Researcher: The starting design is a 70-residue minibinder against MraZ, the division/cell wall cluster transcriptional repressor from Sandarakinorhabdus.

Target sequence: MSNTSYTGYFVNAVDVKSRLSIPAVFRDVITARTATRQVVLGPGHAGRRCLVAYDETHSAKLKSDFDARHGASISAEAHAERAFLFGSTQTLGIDDAGRVVLPAGLKRAGGIGSHVLFVGGYEYFELWDPWTFMAHPLLVDGQRFMVEGELEARGLPLERPPERQSP

Starting binder: SISREKIKEKVEKAAKEIDVLKDPYRFFVKVIAAVDADLDDDDDDDDNDIYYLAYELAFEFFEKLAKERQ

Backbone model:
Amino acid sequence: MSNTSYTGYFVNAVDVKSRLSIPAVFRDVITARTATRQVVLGPGHAGRRCLVAYDETHSAKLKSDFDARHGASISAEAHAERAFLFGSTQTLGIDDAGRVVLPAGLKRAGGIGSHVLFVGGYEYFELWDPWTFMAHPLLVDGQRFMVEGELEARGLPLERPPERQSP
Amino acid sequence: SISREKIKEKVEKAAKEIDVLKDPYRFFVKVIAAVDADLDDDDDDDDNDIYYLAYELAFEFFEKLAKERQ
Repeated sequence: MSNTSYTGYFVNAVDVKSRLSIPAVFRDVITARTATRQVVLGPGHAGRRCLVAYDETHSAKLKSDFDARHGASISAEAHAERAFLFGSTQTLGIDDAGRVVLPAGLKRAGGIGSHVLFVGGYEYFELWDPWTFMAHPLLVDGQRFMVEGELEARGLPLERPPERQSP
Repeated sequence: SISREKIKEKVEKAAKEIDVLKDPYRFFVKVIAAVDADLDDDDDDDDNDIYYLAYELAFEFFEKLAKERQ
């Protein structure tokens, strides 16, 4: 099966060691595109409190798009945008069980707690706290229904559960 | 290293210069640039935690502002 795009909605738990299973479908795309078990992870953009995840072939495209906007410029604007887009990402290894360890800083920056909703974006995918996603003001009904289905399949509430300070 | 309070000051300063809700991309770029300018350039180990804290605080500011405008 030739799948070269990240599509779909998936929910997985984050364990006590901050490990997170990447959906098998997304791991298959990474392998098909790169023949590696690596994923690049960084903070979300433009007010989307999430993490953005992609493979190295998408990294090359992002660099090309940046170069097209700025050329060889070393202006303050180009430097700042370079730091924003590329300076905050990390390349993570996916282990034999299909898991990554979420760096604590990224987990906080992305607002991620006990569970991750994976959202396919074709050339990349996103990692969200499911309830942050469900509260997003531009959420359309089709997305809501799909995410509600994923939460229900896992026995999870449709509304954000109360957060506890200690285990 | 840069304190949480200094990062909050940079977030607030950026919000005075950028209409945060109209141009959140430039708001985040300006926050990160301000943090980057204050980092010690002779320490190449790992500044990621400082950047992630800046993202965290910038997101919190953005979300509070967006909620107030609803």

How does it sit?

Modeller: The structures and every shift in binding are computed, with none measured experimentally. The binder's second helix lays Y25, F28, V29 and I32 against target F84. Its third helix sets Y52 and Y55 against target P43 and S88, and F59 against the target's G47–R49 loop.

Researcher: Binder Y55 also touches target F84 and hydrogen-bonds to its backbone. What does Y55F do?

Modeller: Predicted affinity rises, making this variant the running best. Phenylalanine loses the hydrogen bond but keeps the packing against target P43, F84 and S88. Burying the hydroxyl may cost more than its bond repays.

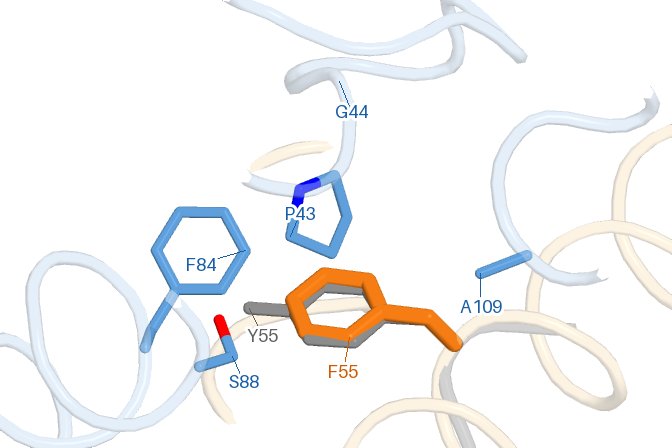
Y55F is shown near target P43, F84 and S88, with the old side chain gray, the new one orange and target residues blue. Dashes in these pictures mark polar contacts in a single prediction; some don't hold up in repeat predictions, and the text doesn't count them.

Researcher: What about N48D/F55Y? Binder N48 only grazes target G87 through Q90, while F55 has the packing just described.

Modeller: The pair underperforms in silico. D48 brushes target G87 and Q90, and Y55 regains its backbone bond but leaves target S88. Restoring the hydroxyl probably contributes, though the aspartate's share is unclear.

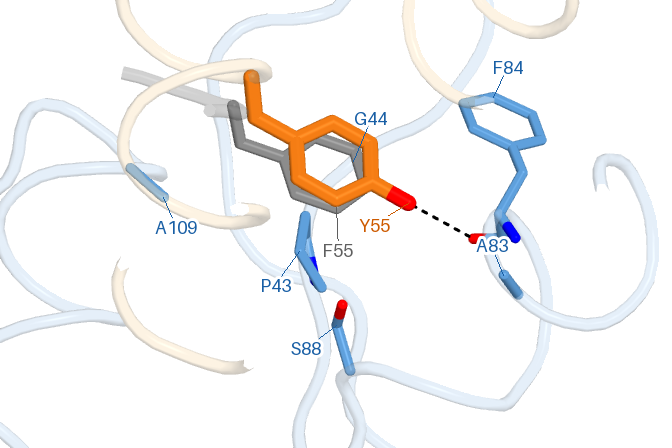
F55Y is shown beside target P43, F84 and S88.

Researcher: And F55N, replacing the ring that rests on target P43, F84 and S88?

Modeller: Predicted affinity falls sharply, so F55 stays. No reliable binding arrangement emerges to inspect, but a small polar amide presumably cannot replace the ring's hydrophobic surface.

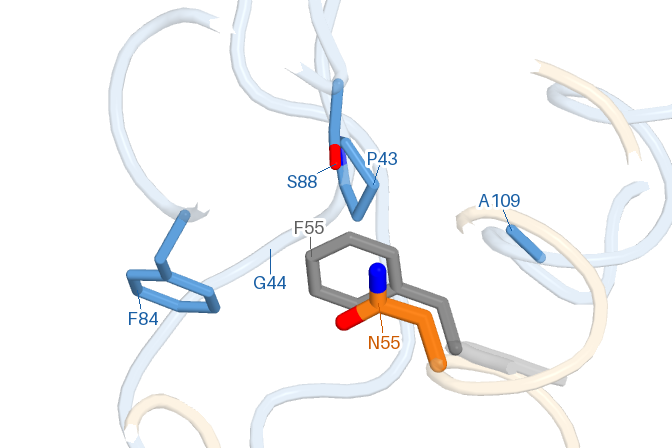
F55N is shown with target P43, F84 and S88.

Researcher: N48Q lengthens the binder side chain that skims target G87 through Q90. How does it fare?

Modeller: Predicted affinity is essentially unchanged, and the swap is not kept. Glutamine hydrogen-bonds to the target's T89 backbone and to Q90, which it also lies against. Those bonds may merely replace bonds to water.

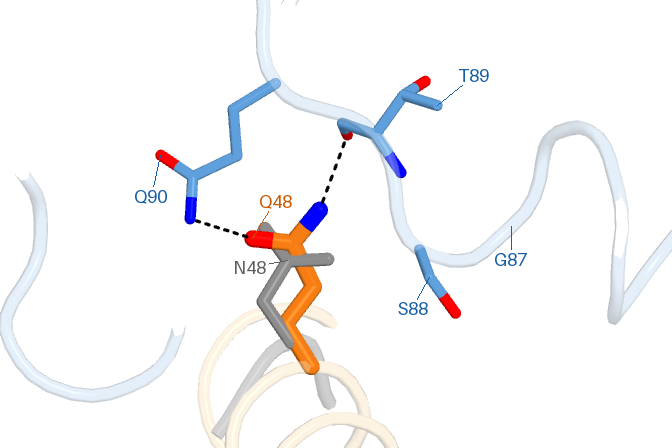
N48Q is shown alongside target G87, S88, T89 and Q90.

Researcher: Take V29F/N48D/F59A. Binder V29 meets target A80 and F84, N48 has its glancing contacts, and F59 covers target G44 and G47 through R49.

Modeller: Together they are expected to hurt. F29 meets target E81, F84 and L85, D48 remains marginal, and A59 reaches only target R49. Uncovering the loop is a plausible cause, but no swap is isolated.

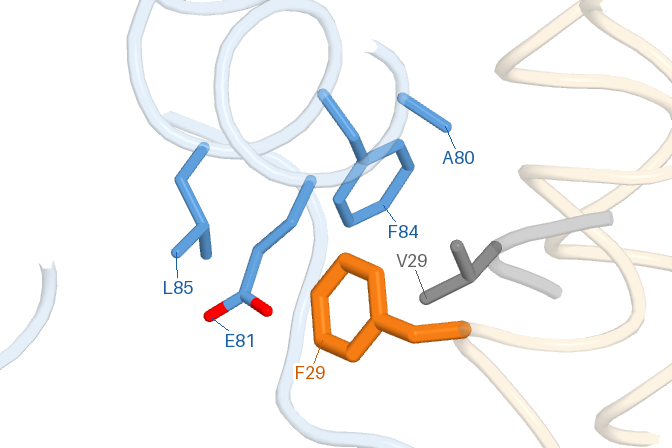
V29F is shown among target A80, E81, F84 and L85.

Researcher: What if F59Y adds a hydroxyl to the ring covering target G44 and G47 through R49?

Modeller: The predicted effect is negative. Tyrosine still lies along target G47 through R49 and hydrogen-bonds to the G44 and R48 backbones. Perhaps accommodating the hydroxyl and stripping away its water outweigh those bonds.

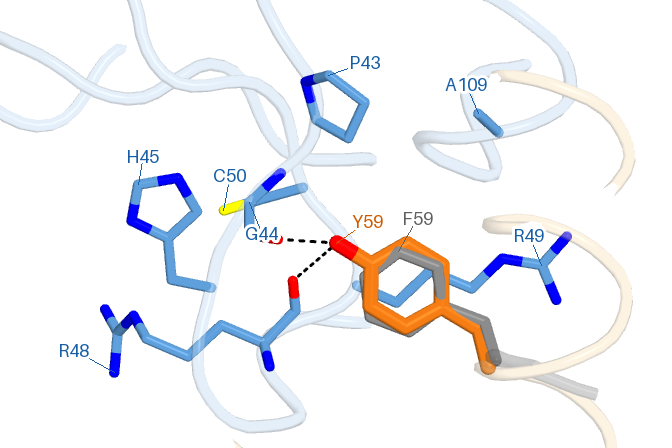
F59Y is shown near target G44, R48 and R49.

Researcher: Binder F62 rests on target G47. What happens with F62L?

Modeller: It is expected to reduce affinity, leaving Y55F alone as the running best. Leucine scarcely reaches target G47. Glycine leaves its backbone exposed, and a broad ring probably covers that surface better.

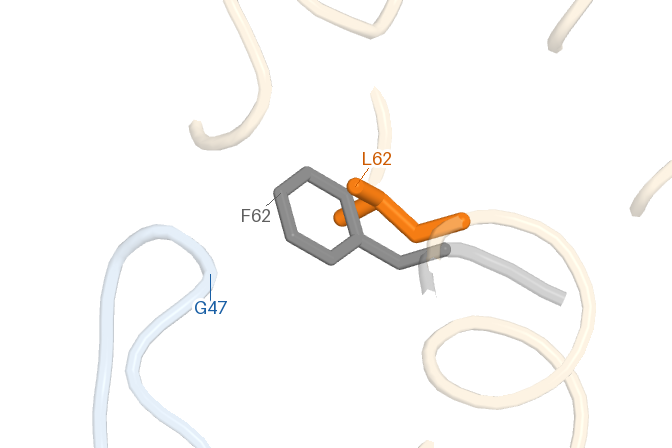
F62L is shown next to target G47.

Researcher: How about N48K, where the binder's asparagine lightly touches target G87 through Q90?

Modeller: That outperforms the running best in silico and is carried forward. Lysine hydrogen-bonds to the target's G87 and T89 backbones and lies against Q90. Its reach and charged amino group may suit backbone carbonyls better than a neutral amide does.

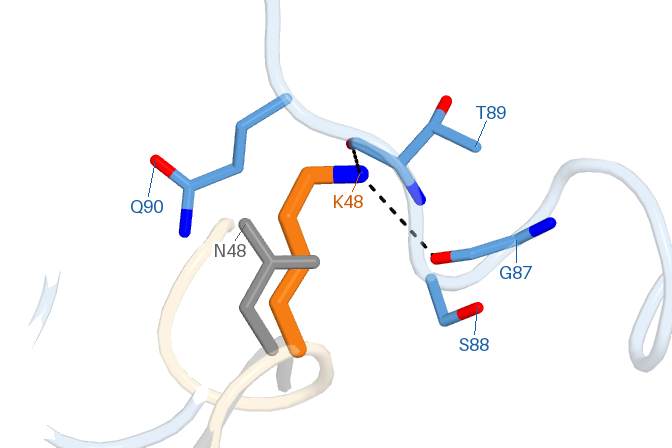
N48K is shown beside target G87, T89 and Q90.

Researcher: Consider F55V/F59Q/F62T. Binder F55 now touches target P43 and F84, F59 covers target G44 and G47 through R49, and F62 meets target G47.

Modeller: The predicted effect is strongly negative. V55 keeps the same partners, Q59 bonds to the target's R48 backbone and touches R49, and T62 only skims the loop. Binder Y25 and V29 also lose target F84. Shedding so much aromatic surface may loosen the interface, though the blame cannot be divided.

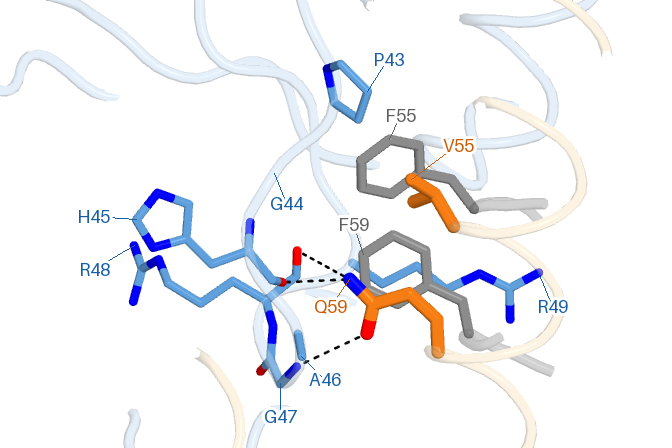
F59Q and F55V are shown with target P43 through R49.

Researcher: What of D36L/E56I/F59N? In the running best, D36 touches target A83, E56 forms a salt bridge with target R108, and F59 covers the same loop.

Modeller: The combination is expected to enhance affinity and becomes the running best. L36 meets target H79 and A80, while I56 nestles against target R49, R108 and A109. N59 hydrogen-bonds to the target's H45, G47 and R48 backbones and touches A46 and R49. Added hydrophobic packing and an amide matched to the loop could both contribute.

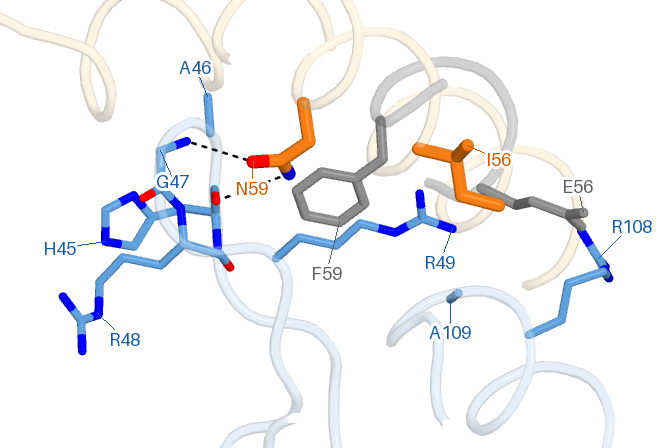
F59N and E56I are shown among target H45 through R49, R108 and A109.

Researcher: Binder D38 has no lasting contact with the target. What does D38H change?

Modeller: The predicted effect is neutral, so D38 stays. Histidine finds no steady partner either, which probably explains the indifference.

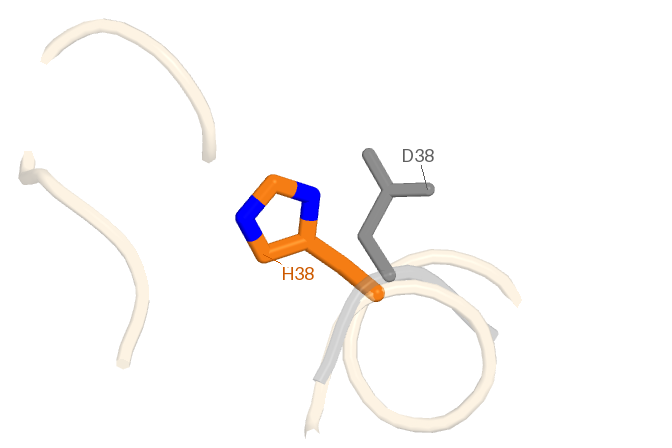
D38H is shown with no target residue near enough to draw.

Researcher: And I56L, exchanging isomers where the binder touches target R49, R108 and A109?

Modeller: It underperforms badly in silico. Leucine retains only target R49, although binder E63 gains a salt bridge to that arginine. Isoleucine's branching near the backbone seems to fit against target R108 and A109, so hydrophobicity alone appears insufficient.

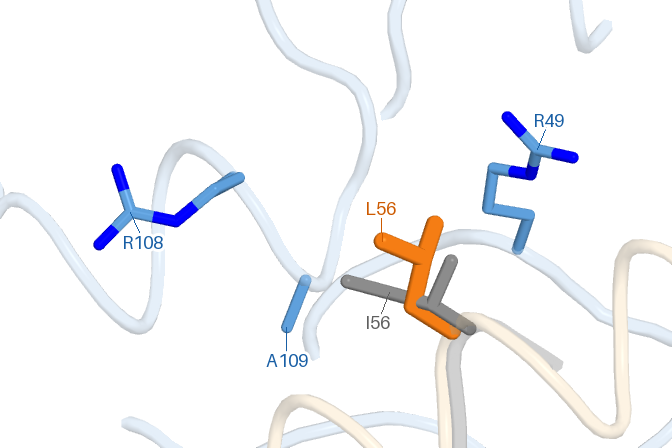
I56L is shown against target R49, R108 and A109.

Researcher: Binder L36 lies against target H79 and A80. How does L36E do?

Modeller: Predicted affinity falls, and leucine stays. Glutamate hydrogen-bonds to target H79 and the A80 backbone while still touching A80. Partly burying a charge likely costs more than these bonds return.

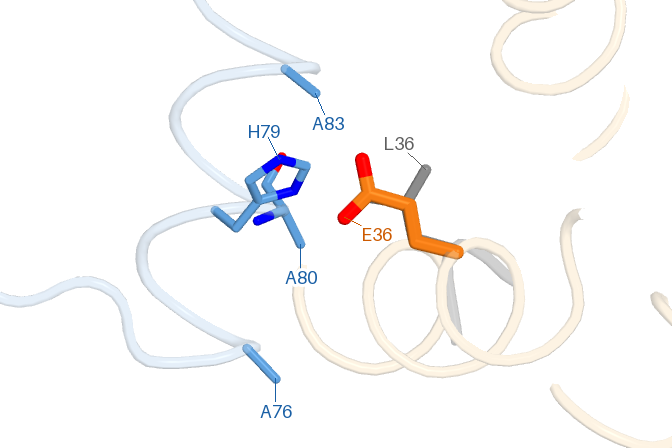
L36E is shown near target H79 and A80.

Researcher: What about V29I/E63D? Binder V29 now touches target E77, and E63 just brushes target R49.

Modeller: This pair is expected to help, and both swaps join the running best. I29 reaches target E77 and E81, D63 has no stable contact, and binder I32 and Y51 gain target F84. Snugger packing along the target helix may be responsible, but neither swap can be credited alone.

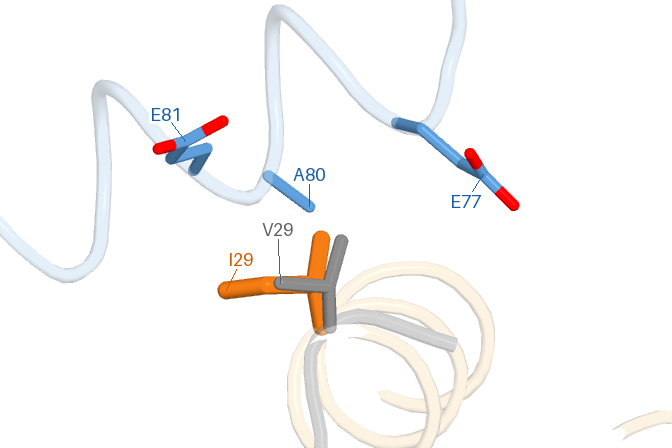
V29I is shown beside target E77, A80 and E81.

Researcher: Take F28I/K30T/Y52M. Binder F28 touches target H45 and F84, and K30 pairs with target E77. Y52 sits among target P43, S88, G105, L106 and A109, hydrogen-bonding to Q90 and the S88 backbone.

Modeller: Predicted affinity falls steeply, and the binder cannot be placed with confidence. Losing aromatic packing, the salt bridge or the tyrosine's bonds could each matter.

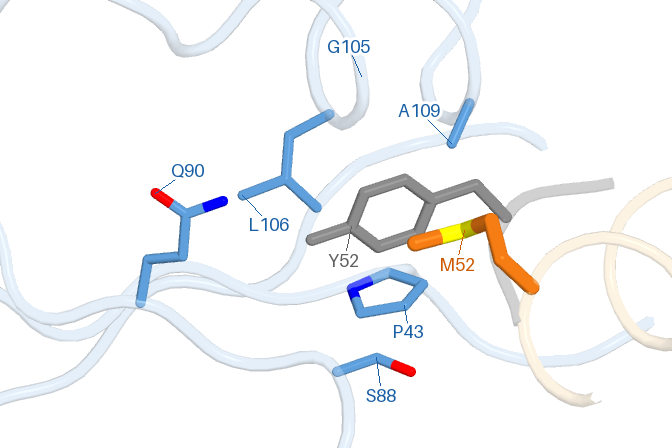
Y52M is shown among target P43, S88, Q90, G105, L106 and A109.

Researcher: Binder Y25 leans on target H45 and E81, hydrogen-bonding to the latter. What follows from Y25N?

Modeller: It performs about equally in silico, so Y25 remains. Asparagine hydrogen-bonds to target H45 instead, perhaps offsetting the lost contacts.

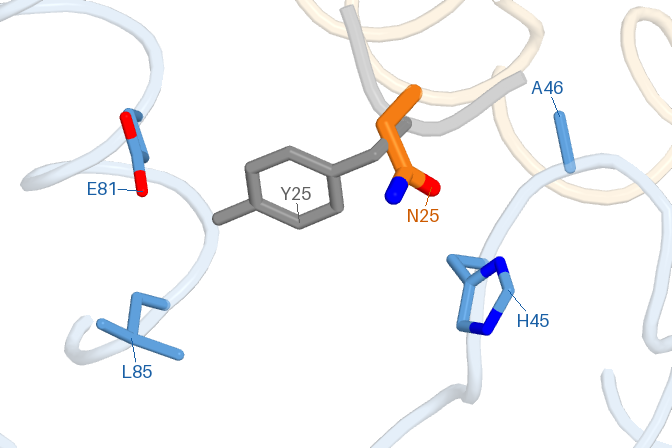
Y25N is shown near target H45 and E81.

Researcher: And I29Y/L36F? Binder I29 contacts target E77 and E81, while L36 rests on target A80.

Modeller: This variant is expected to reduce affinity. Y29 meets target H45, E81 and F84, and F36 shifts to target A83. Binder Y25 loses target E81, and binder I32 loses target F84, suggesting that one or both rings displace their neighbours.

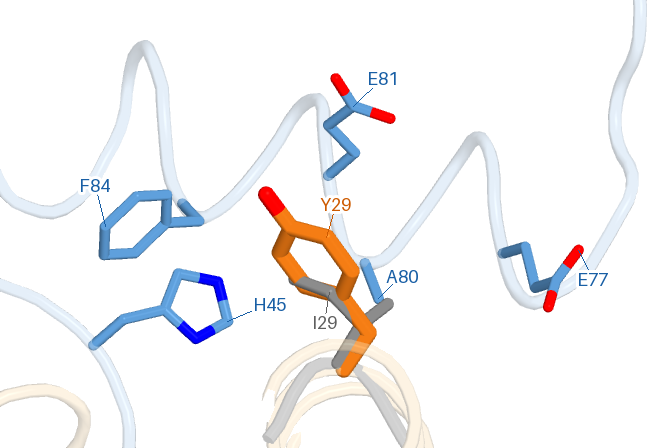
I29Y is shown with target H45, E77, E81 and F84.

Researcher: Which design is best overall?

Modeller: The one carrying V29I/D36L/N48K/Y55F/E56I/F59N/E63D. It far outperforms the start in silico, with a confidently predicted interface.

Its sequence: SISREKIKEKVEKAAKEIDVLKDPYRFFIKVIAAVLADLDDDDDDDDKDIYYLAFILANEFFDKLAKERQ

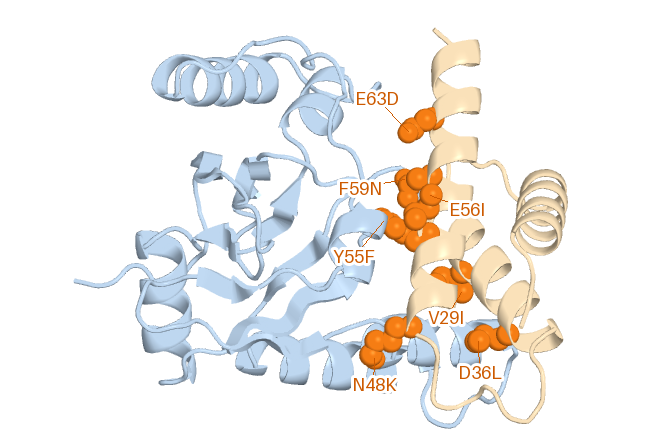
The whole final complex is shown with the target pale blue, the binder pale orange and side chains that differ from the start as orange spheres.

Researcher: So what does this target want from a binder?

Modeller: On the binder's third helix, the predictions favor lysine at 48 for the target's G87 and T89 backbones, phenylalanine at 55 against target P43, isoleucine at 56 against target R108 and A109, and phenylalanine at 62 over target G47. Single swaps support each. Binder Y52, bonding to target S88 and Q90, and binder N59, bonding to the target's loop backbone, also appear to carry the interface, though their support comes from combined swaps.

On the second helix, they favor leucine at 36 against target A80 and, less certainly, isoleucine at 29, with binder F28 and I32 covering target F84 and binder K30 pairing with target E77. Binder positions 25 and 38 look more tolerant.

In the binder, the predictions disfavor tyrosine or asparagine at 55, leucine at 56 or 62, tyrosine at 59, glutamate at 36, rings at both 29 and 36, and removing several interface aromatics together. They appear to reward close fit more consistently than added hydrogen bonds.